Client: Which surface of the target does this binder cover? The target is a DUF6088 family protein from Actinomycetes, and the design is a 63-residue minibinder.

Target sequence: MNLARNESETPEVSVAERVRAHVSRMSLGEPFSVRELLGLGPRASIDQALSRMARGGEIERVARGFYARPQVNERLGRAVPVAPEKIVAAIARTAGARVNVHGAEAARRFGLTTQVPMRKVYATTGRSRSVELPTGKVTFVHSTPSRMGLAGTPAGEALSALLYLGRSEVTPSVVEAVRTKLGEEQFEALRSAAATTAMPSWLSDSLYEVAGTQSATRTRTALSA

Starting binder: NIELEEAIRKGKDPPETYEAAIDIFDKYKNRFEAAGDTSPAAKAVLEQMKDRIRKYYLENVAR

In silico complex, binder last:
């Protein structure tokens, strides 16, 4: 057997050729699932084609059943790493699940703590499980849909962060920092969730004390200026 | 690399700091090339800079 196969594979386009053609049209650095390619042929043939492409460097395996085209930084001569958040989002999307980072990480992302979690944890409406990423293992922990109404949005991350900090840590300056990072649309989504989410009254009160309410009620910011 | 670490420490805007870090890498790469320096030490410096830039990107630019 030689390493070079006879290139007369079929009278038509092979599954491997269909996979390569389809992948070549995808955005660089964006994770995709093998499930997106099932229309191109048998699952086993698609898996084999993707595995060969990954070994050849045409794509990178970023998790079991997930791949991305490398985006090479020409100046460094290296592939730009695929952000873990993009990989997690692709996994969630494929599973039909919503996800949020765990509250400790959410608080770190909003600059509300300097504590760095040793392990990446995500809340998911899907099953609890662990997944290996190029940057290390991530863990998904099941949460009920009712607790994840804002999941997958910046407002949902903010909610997780604020709940993690707790009543004693959520000051007006913390709420203002969250509003600034979210922007007005997402901050209003967060405040409006008080009506439909099991949000503690101390948190909903804190959110409504900040400026930006359109009602006749004057906000604390307008009074304290 | 001291210059690279200082640029990272002083940077206030992550996308801009990332680009500045790459500019510093290019500067050292060009110096080694102009000097004809293909030594293992020069190559190690460049690889260490790439590793540091990748780490910065993952921590500050890619979320």
């Amino acid at each position: 057997m030689n390493l070079a196969r006879n290139e007369s594979e079929t009278p038509e386009v092979s599954v491997a050729e269909r996979v390569r053609a389809h992948v070549s049209r995808m955005s660089l650095g964006e994770p995709f699932s093998v499930r997106e390619l099932l229309g191109l042929g048998p699952r086993a043939s698609i898996d084999q084609a993707l595995s060969r492409m990954a070994r050849g460097g045409e794509i990178e395996r970023v998790a079991r059943g997930f791949y991305a085209r490398p985006q090479v930084n020409e100046r460094l001569g290296r592939a730009v790493p695929v952000a873990p958040e993009k990989i997690v989002a692709a996994i969630a999307r494929t599973a039909g699940a919503r996800v949020n980072v765990h509250g400790a990480e959410a608080a770190r992302r909003f600059g509300l703590t300097t504590q760095v979690p040793m392990r990446k944890v995500y809340a998911t409406t899907g099953r609890s499980r662990s997944v290996e990423l190029p940057t290390g293992k991530v863990t998904f922990v099941h949460s009920t849909p009712s607790r994840m109404g804002l999941a997958g949005t910046p407002a949902g991350e903010a909610l997780s962060a604020l709940l993690y900090l707790g009543r004693s840590e959520v000051t007006p300056s913390v709420v203002e920092a969250v509003r600034t990072k979210l922007g007005e649309e997402q901050f209003e989504a967060l405040r409006s969730a008080a009506a439909t989410t099991a949000m503690p009254s101390w948190l909903s009160d804190s959110l409504y004390e900040v400026a930006g309410t359109q009602s006749a009620t004057r906000t604390r910011t307008a009074l304290s200026a | 690399n001291i210059e690279l670490e200082e640029a990272i420490r002083k940077g206030k805007d992550p996308p801009e700091t990332y680009e500045a870090a790459i500019d510093i890498f290019d500067k050292y790469k060009n110096r080694f090339e102009a000097a004809g320096d293909t030594s293992p030490a020069a190559k190690a410096v460049l690889e260490q800079m790439k590793d540091r830039i990748r780490k910065y990107y993952l921590e500050n630019v890619a979320r």

Consultant: Mainly a target loop running from Arg75 to Ala83, which meets the binder's second and third helices. All the structures and effects on binding here are computed, so treat them as plausible estimates rather than measurements.

Client: Is the binder edit Leu58→Gln neutral as far as binding goes?

Consultant: No, it is predicted to be detrimental. Leu58, in helix 3, rests against the target's Pro81 and Thr135, and with glutamine the binder cannot be placed reliably. A polar amide probably suits that patch less well.

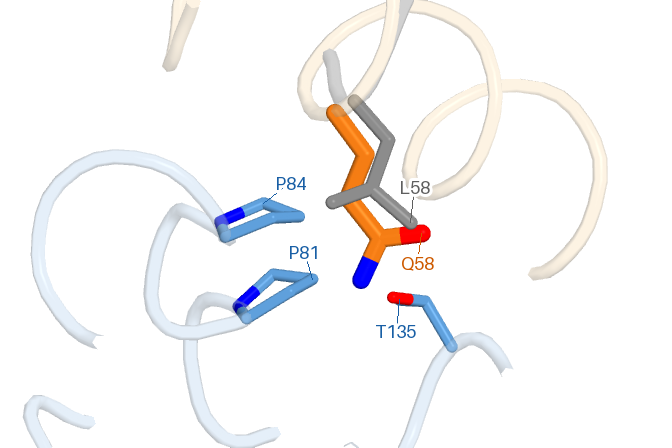
Leu58→Gln overlaid on the earlier pose, with the old side chain gray, the new one orange, and target Pro81, Pro84 and Thr135 blue. These views use one predicted model apiece and draw its polar contacts as dashes; a bond that most other predictions lack is treated as absent in the text.

Client: Would you expect Lys50→Phe to help the binder engage the target?

Consultant: No, it should hinder engagement. Lys50, in helix 3, hydrogen-bonds to the backbone of target Leu76 and touches both Leu76 and the like-charged Arg78. Phenylalanine leaves the binding mode uncertain, perhaps because its ring fits poorly here.

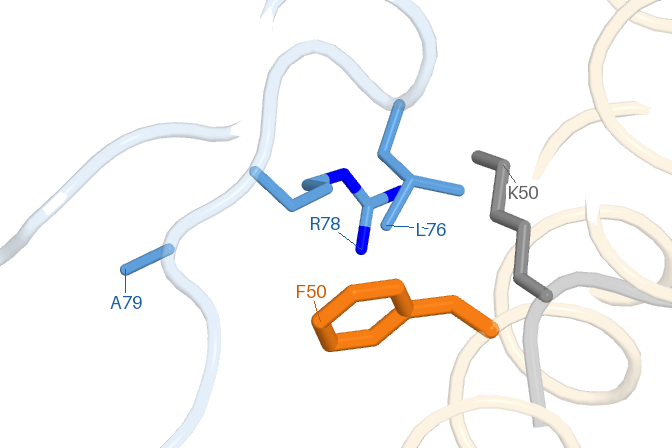
Lys50→Phe with target Leu76, Arg78 and Ala79.

Client: Does Ile22→Val enhance binding?

Consultant: No, it reduces predicted binding. Ile22, in helix 2, lies against target Arg75 and Leu76. Valine is only one carbon smaller, yet no dependable complex emerges, suggesting that the extra reach matters.

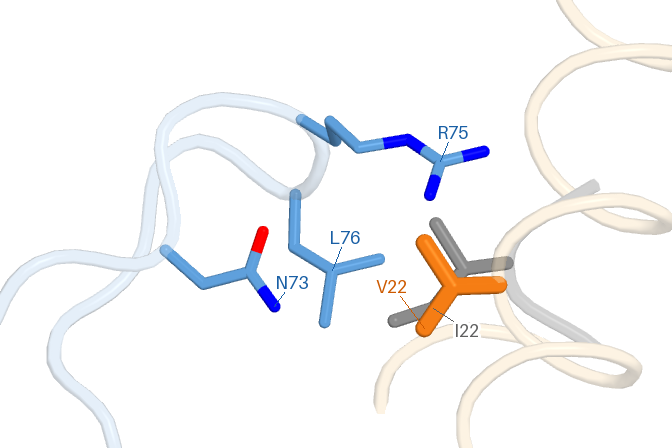
Ile22→Val with target Asn73, Arg75 and Leu76.

Client: Is Lys50→Ile a gain-of-affinity edit?

Consultant: Yes, predicted affinity improves greatly, and this candidate becomes the current lead. Isoleucine gives up lysine's contacts with target Leu76 but stays against Arg78. Binder Arg54 gains a hydrogen bond to the backbone of target Ala79, while binder Asp51 loses its salt bridge to Arg78. Removing charge repulsion may help, but phenylalanine removes it too, so shape probably matters as well.

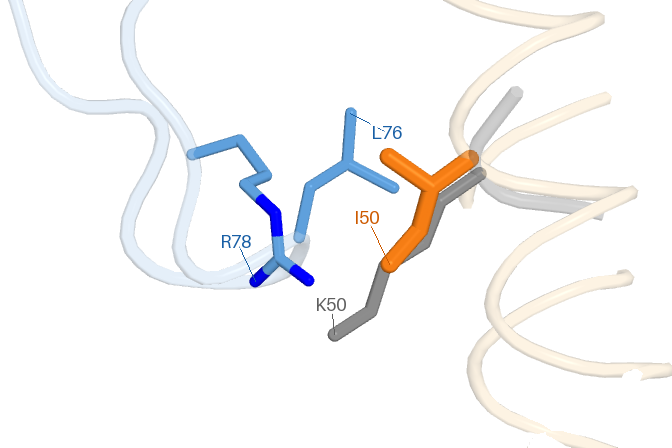
Lys50→Ile with target Leu76 and Arg78.

Client: Does the Ile22→Ala candidate lose affinity?

Consultant: Yes, computed affinity drops. Alanine still touches target Arg75 and adds a hydrogen bond to it through its own backbone, but no longer reaches Leu76. New contacts from binder Phe25 to Arg75 and binder Ile50 to Leu76 apparently do not compensate.

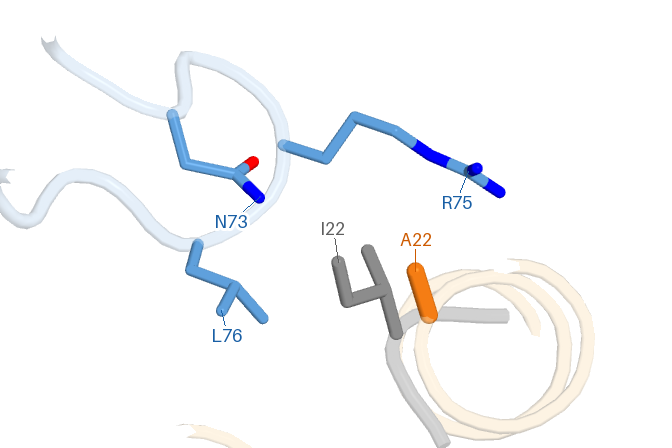
Ile22→Ala with target Asn73, Arg75 and Leu76.

Client: How does Ile8→Gln compare with the current lead in affinity?

Consultant: It is predicted to fall short. Neither residue at this helix 1 position keeps a contact with the target. Binder Arg63 is no longer near the like-charged target Arg108, but the contacts do not explain the decline.

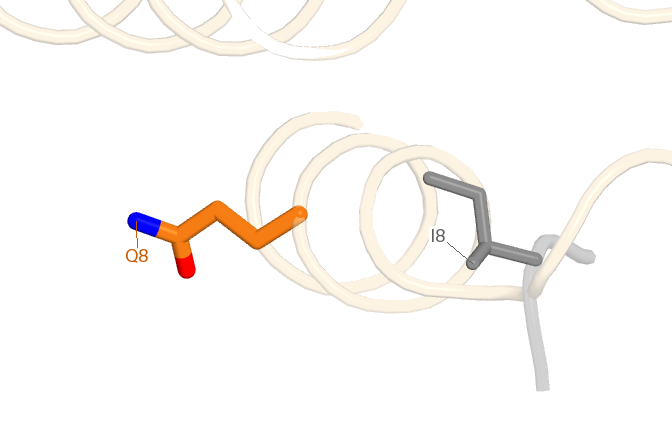
Ile8→Gln, with the old binder overlaid on the new pose and no target residue near enough to draw.

Client: Is Tyr57→Leu a neutral change?

Consultant: No, it is predicted to be very detrimental. Tyr57, in helix 3, covers target Val80 and Pro81, and the leucine candidate has no trustworthy placement. Aromatic rings often sit well against proline, and leucine lacks that flat face.

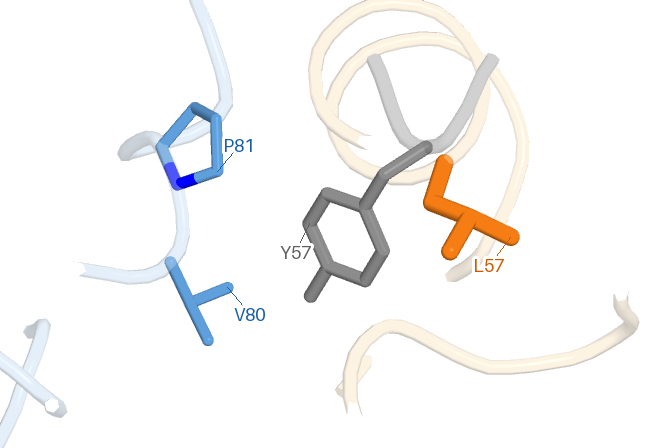
Tyr57→Leu overlaid on the earlier pose, with target Val80 and Pro81.

Client: Would you expect Glu47→Gln to help engagement?

Consultant: No, it should hinder it severely. Glu47, in helix 3, forms a salt bridge with target Arg78. Glutamine is similar in size but uncharged, and the complex becomes uncertain, which points to the charge as important.

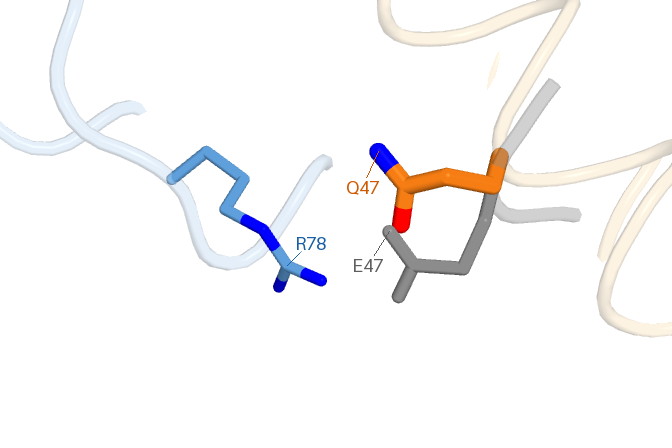
Glu47→Gln overlaid on the earlier pose, with target Arg78.

Client: Does Glu19→Asn enhance binding?

Consultant: Yes, modelled binding improves, and the edit joins Ile50 in the current lead. Glu19, in helix 2, makes a salt bridge with target Arg75, which asparagine only grazes. Binder Asp23 and Asp26 already pair with that arginine, so another acid may be dispensable, though that does not explain a gain.

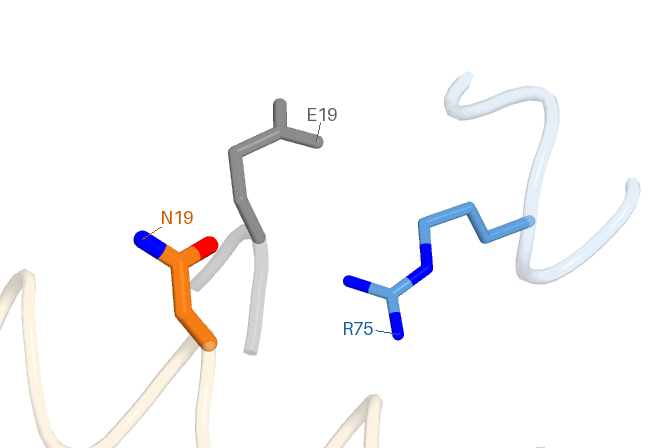
Glu19→Asn with target Arg75.

Client: Is Phe25→Met a gain-of-affinity edit?

Consultant: No, it reduces predicted affinity. Both side chains reach from helix 2 to target Leu76. Flexible methionine may give that leucine a less firm surface than the ring does.

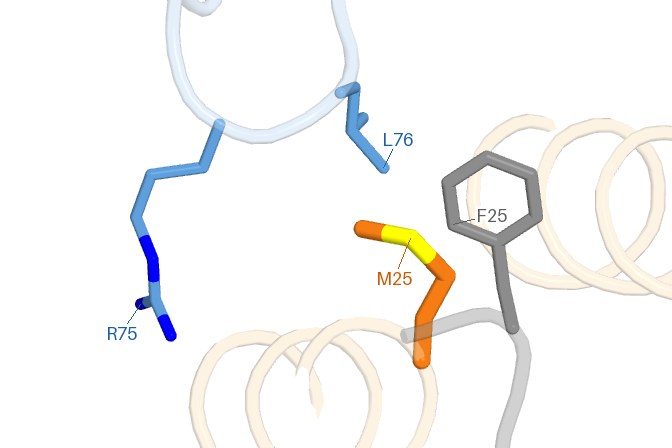
Phe25→Met with target Arg75 and Leu76.

Client: Does Phe25→Val lose affinity?

Consultant: Yes, a loss is predicted. Valine also touches target Leu76, and binder Lys29 gains a hydrogen bond to the backbone of Arg75. However, binder Glu47 loses its bridge to target Arg78, and binder Ala62 leaves target Ala83. The smaller side chain may let the binder sit differently.

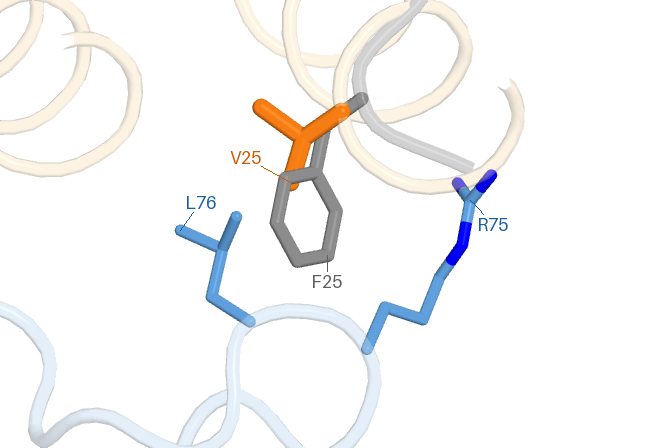
Phe25→Val with target Arg75 and Leu76.

Client: How does Leu58→Ser compare with the current lead?

Consultant: It falls far short in predicted affinity. Leu58 contacts target Pro81 in the current lead, whereas serine yields no convincing complex. As with glutamine, losing a hydrophobic contact is the likely cost.

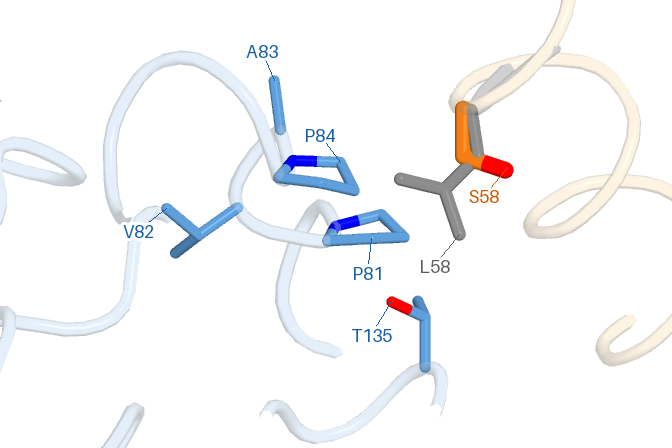
Leu58→Ser overlaid on the earlier pose, with target Pro81, Val82, Ala83, Pro84 and Thr135.

Client: Is Asp26→Trp neutral for binding?

Consultant: No, it is expected to be highly detrimental. Asp26, in helix 2, forms a salt bridge with target Arg75, and with tryptophan the binder's position is unresolved. Lost charge, added bulk or both could be responsible.

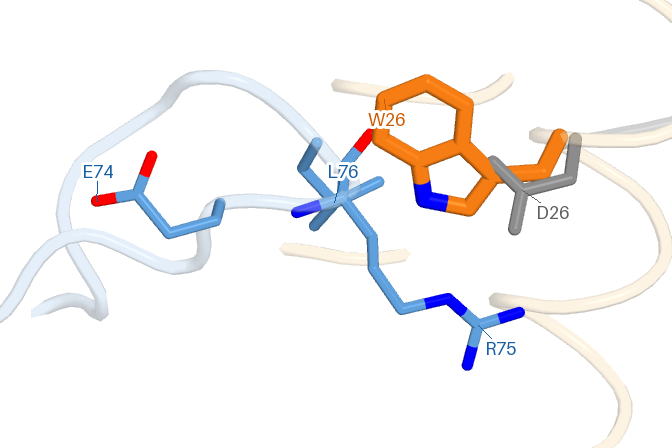
Asp26→Trp overlaid on the earlier pose, with target Glu74, Arg75 and Leu76.

Client: Would you expect Tyr57→Phe to help?

Consultant: No, it should hinder engagement greatly. Phenylalanine retains the ring that meets target Val80 and Pro81, yet gives no reliable arrangement. So a ring alone seems insufficient. Both replacements lack tyrosine's hydroxyl, although the contacts do not reveal its role.

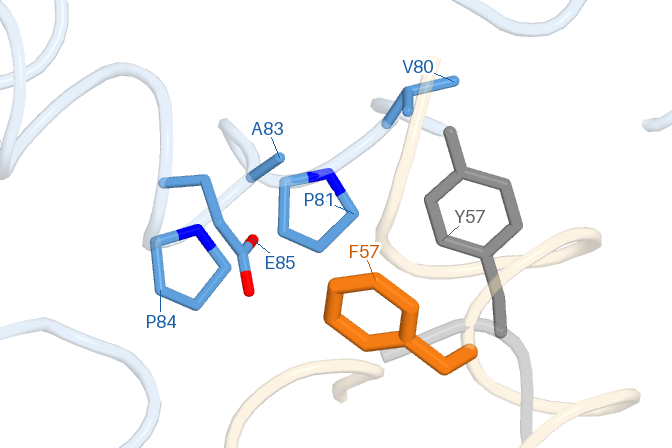
Tyr57→Phe with target Val80, Pro81, Ala83, Pro84 and Glu85.

Client: Does Glu47→Leu enhance binding?

Consultant: No, predicted binding falls sharply. Leucine cannot form the salt bridge to target Arg78, and the binder finds no clear seat. With the glutamine result, this suggests the position needs a negative charge.

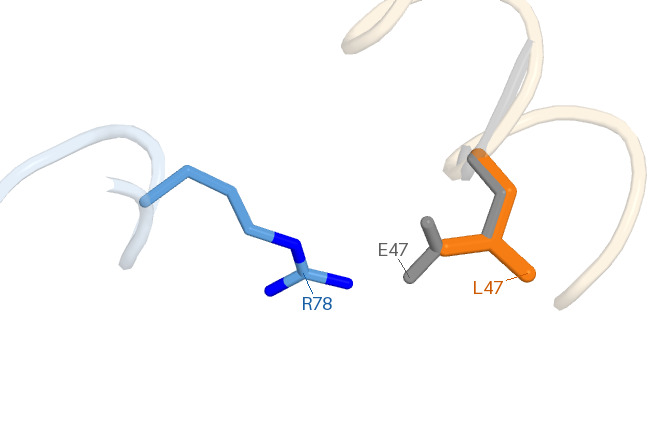
Glu47→Leu overlaid on the earlier pose, with target Arg78.

Client: Does Tyr57→Leu lose affinity now that the binder carries Asn19?

Consultant: Yes, the predicted loss is again large. Tyrosine's contacts with target Val80 and Pro81 give way to an uncertain complex, so the preference holds in both backgrounds.

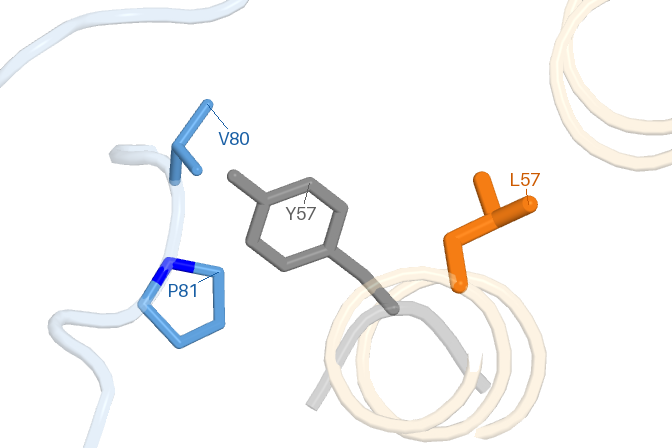
Tyr57→Leu overlaid on the earlier pose, with target Val80 and Pro81.

Client: How does Arg54→Phe compare with the current lead?

Consultant: It is predicted to outperform it, and becomes the current lead. Arg54, in helix 3, touches target Arg78 and Pro81 and hydrogen-bonds to the backbone of Ala79. Phenylalanine trades that bond for a broad fit against Leu76, Arg78, Ala79, Val80 and Pro81.

Binder Asp51 regains its bridge to target Arg78, Ile50 reaches target Leu76, and Leu58 reaches target Ala83. Meanwhile, binder Tyr57 and Ala62 lose touch with Pro81 and Ala83, respectively. Wider nonpolar contact and less positive charge beside Arg78 plausibly outweigh the losses.

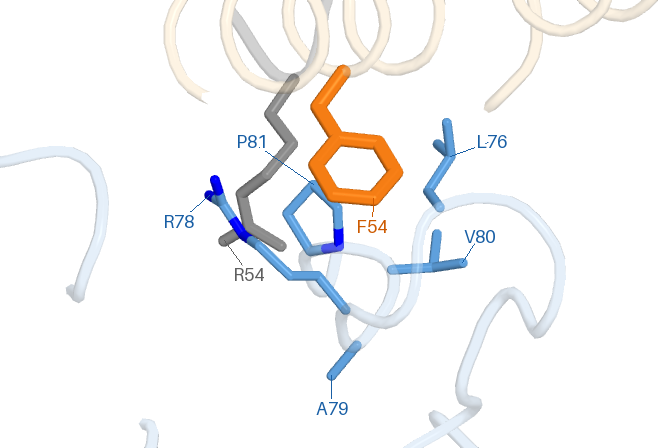
Arg54→Phe with target Leu76, Arg78, Ala79, Val80 and Pro81.

Client: Is Ile22→Asp a neutral change?

Consultant: No, it is predicted to be strongly detrimental. Isoleucine's fit against target Arg75 and Leu76 gives way to a poorly defined complex. An acid might attract the arginine, but like valine and alanine, aspartate offers less hydrophobic surface, which probably matters more.

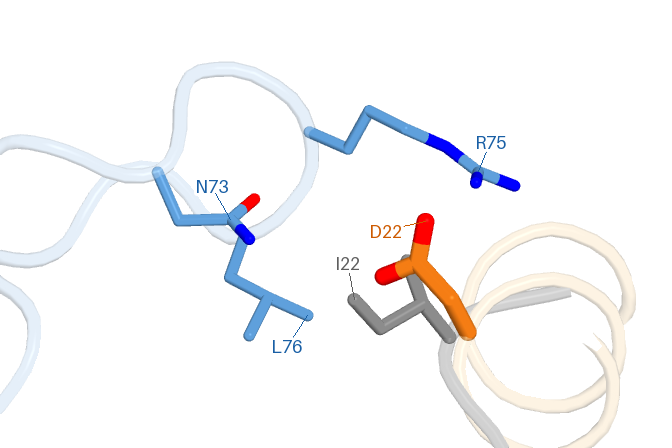
Ile22→Asp overlaid on the earlier pose, with target Asn73, Arg75 and Leu76.

Client: Which design is best overall?

Consultant: The candidate carrying Glu19→Asn, Lys50→Ile and Arg54→Phe. It is predicted to bind far better than the starting binder, and its interface is modelled with confidence.

Final binder: NIELEEAIRKGKDPPETYNAAIDIFDKYKNRFEAAGDTSPAAKAVLEQMIDRIFKYYLENVAR

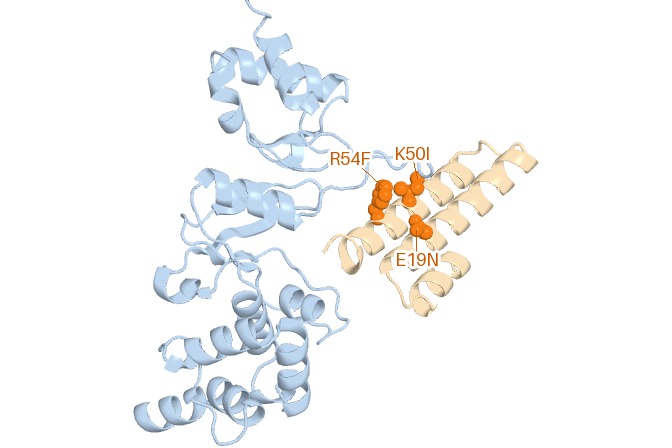
The final complex, with the target pale blue, the binder pale orange, and the side chains that differ from the start as orange spheres.

Client: What does this target want from a binder?

Consultant: The predictions favor hydrophobic cover for its loop, with acids placed beside its arginines. Binder Ile22, Phe25, Ile50, Ile53 and Phe54 surround target Leu76, while binder Phe54, Tyr57 and Leu58 cover the target's Val80, Pro81 and Ala83. Binder Asp23 and Asp26 pair with target Arg75, and binder Glu47 and Asp51 with target Arg78, though position 19 does better with neutral asparagine.

Shape appears to count too, since phenylalanine is favored at binder position 54 but not at 50, where isoleucine does best. The predictions argue against shrinking Ile22, replacing Phe25 or Tyr57, making Leu58 polar, removing the acids at 26 and 47, or keeping the positive residues at 50 and 54 beside the target's Arg78.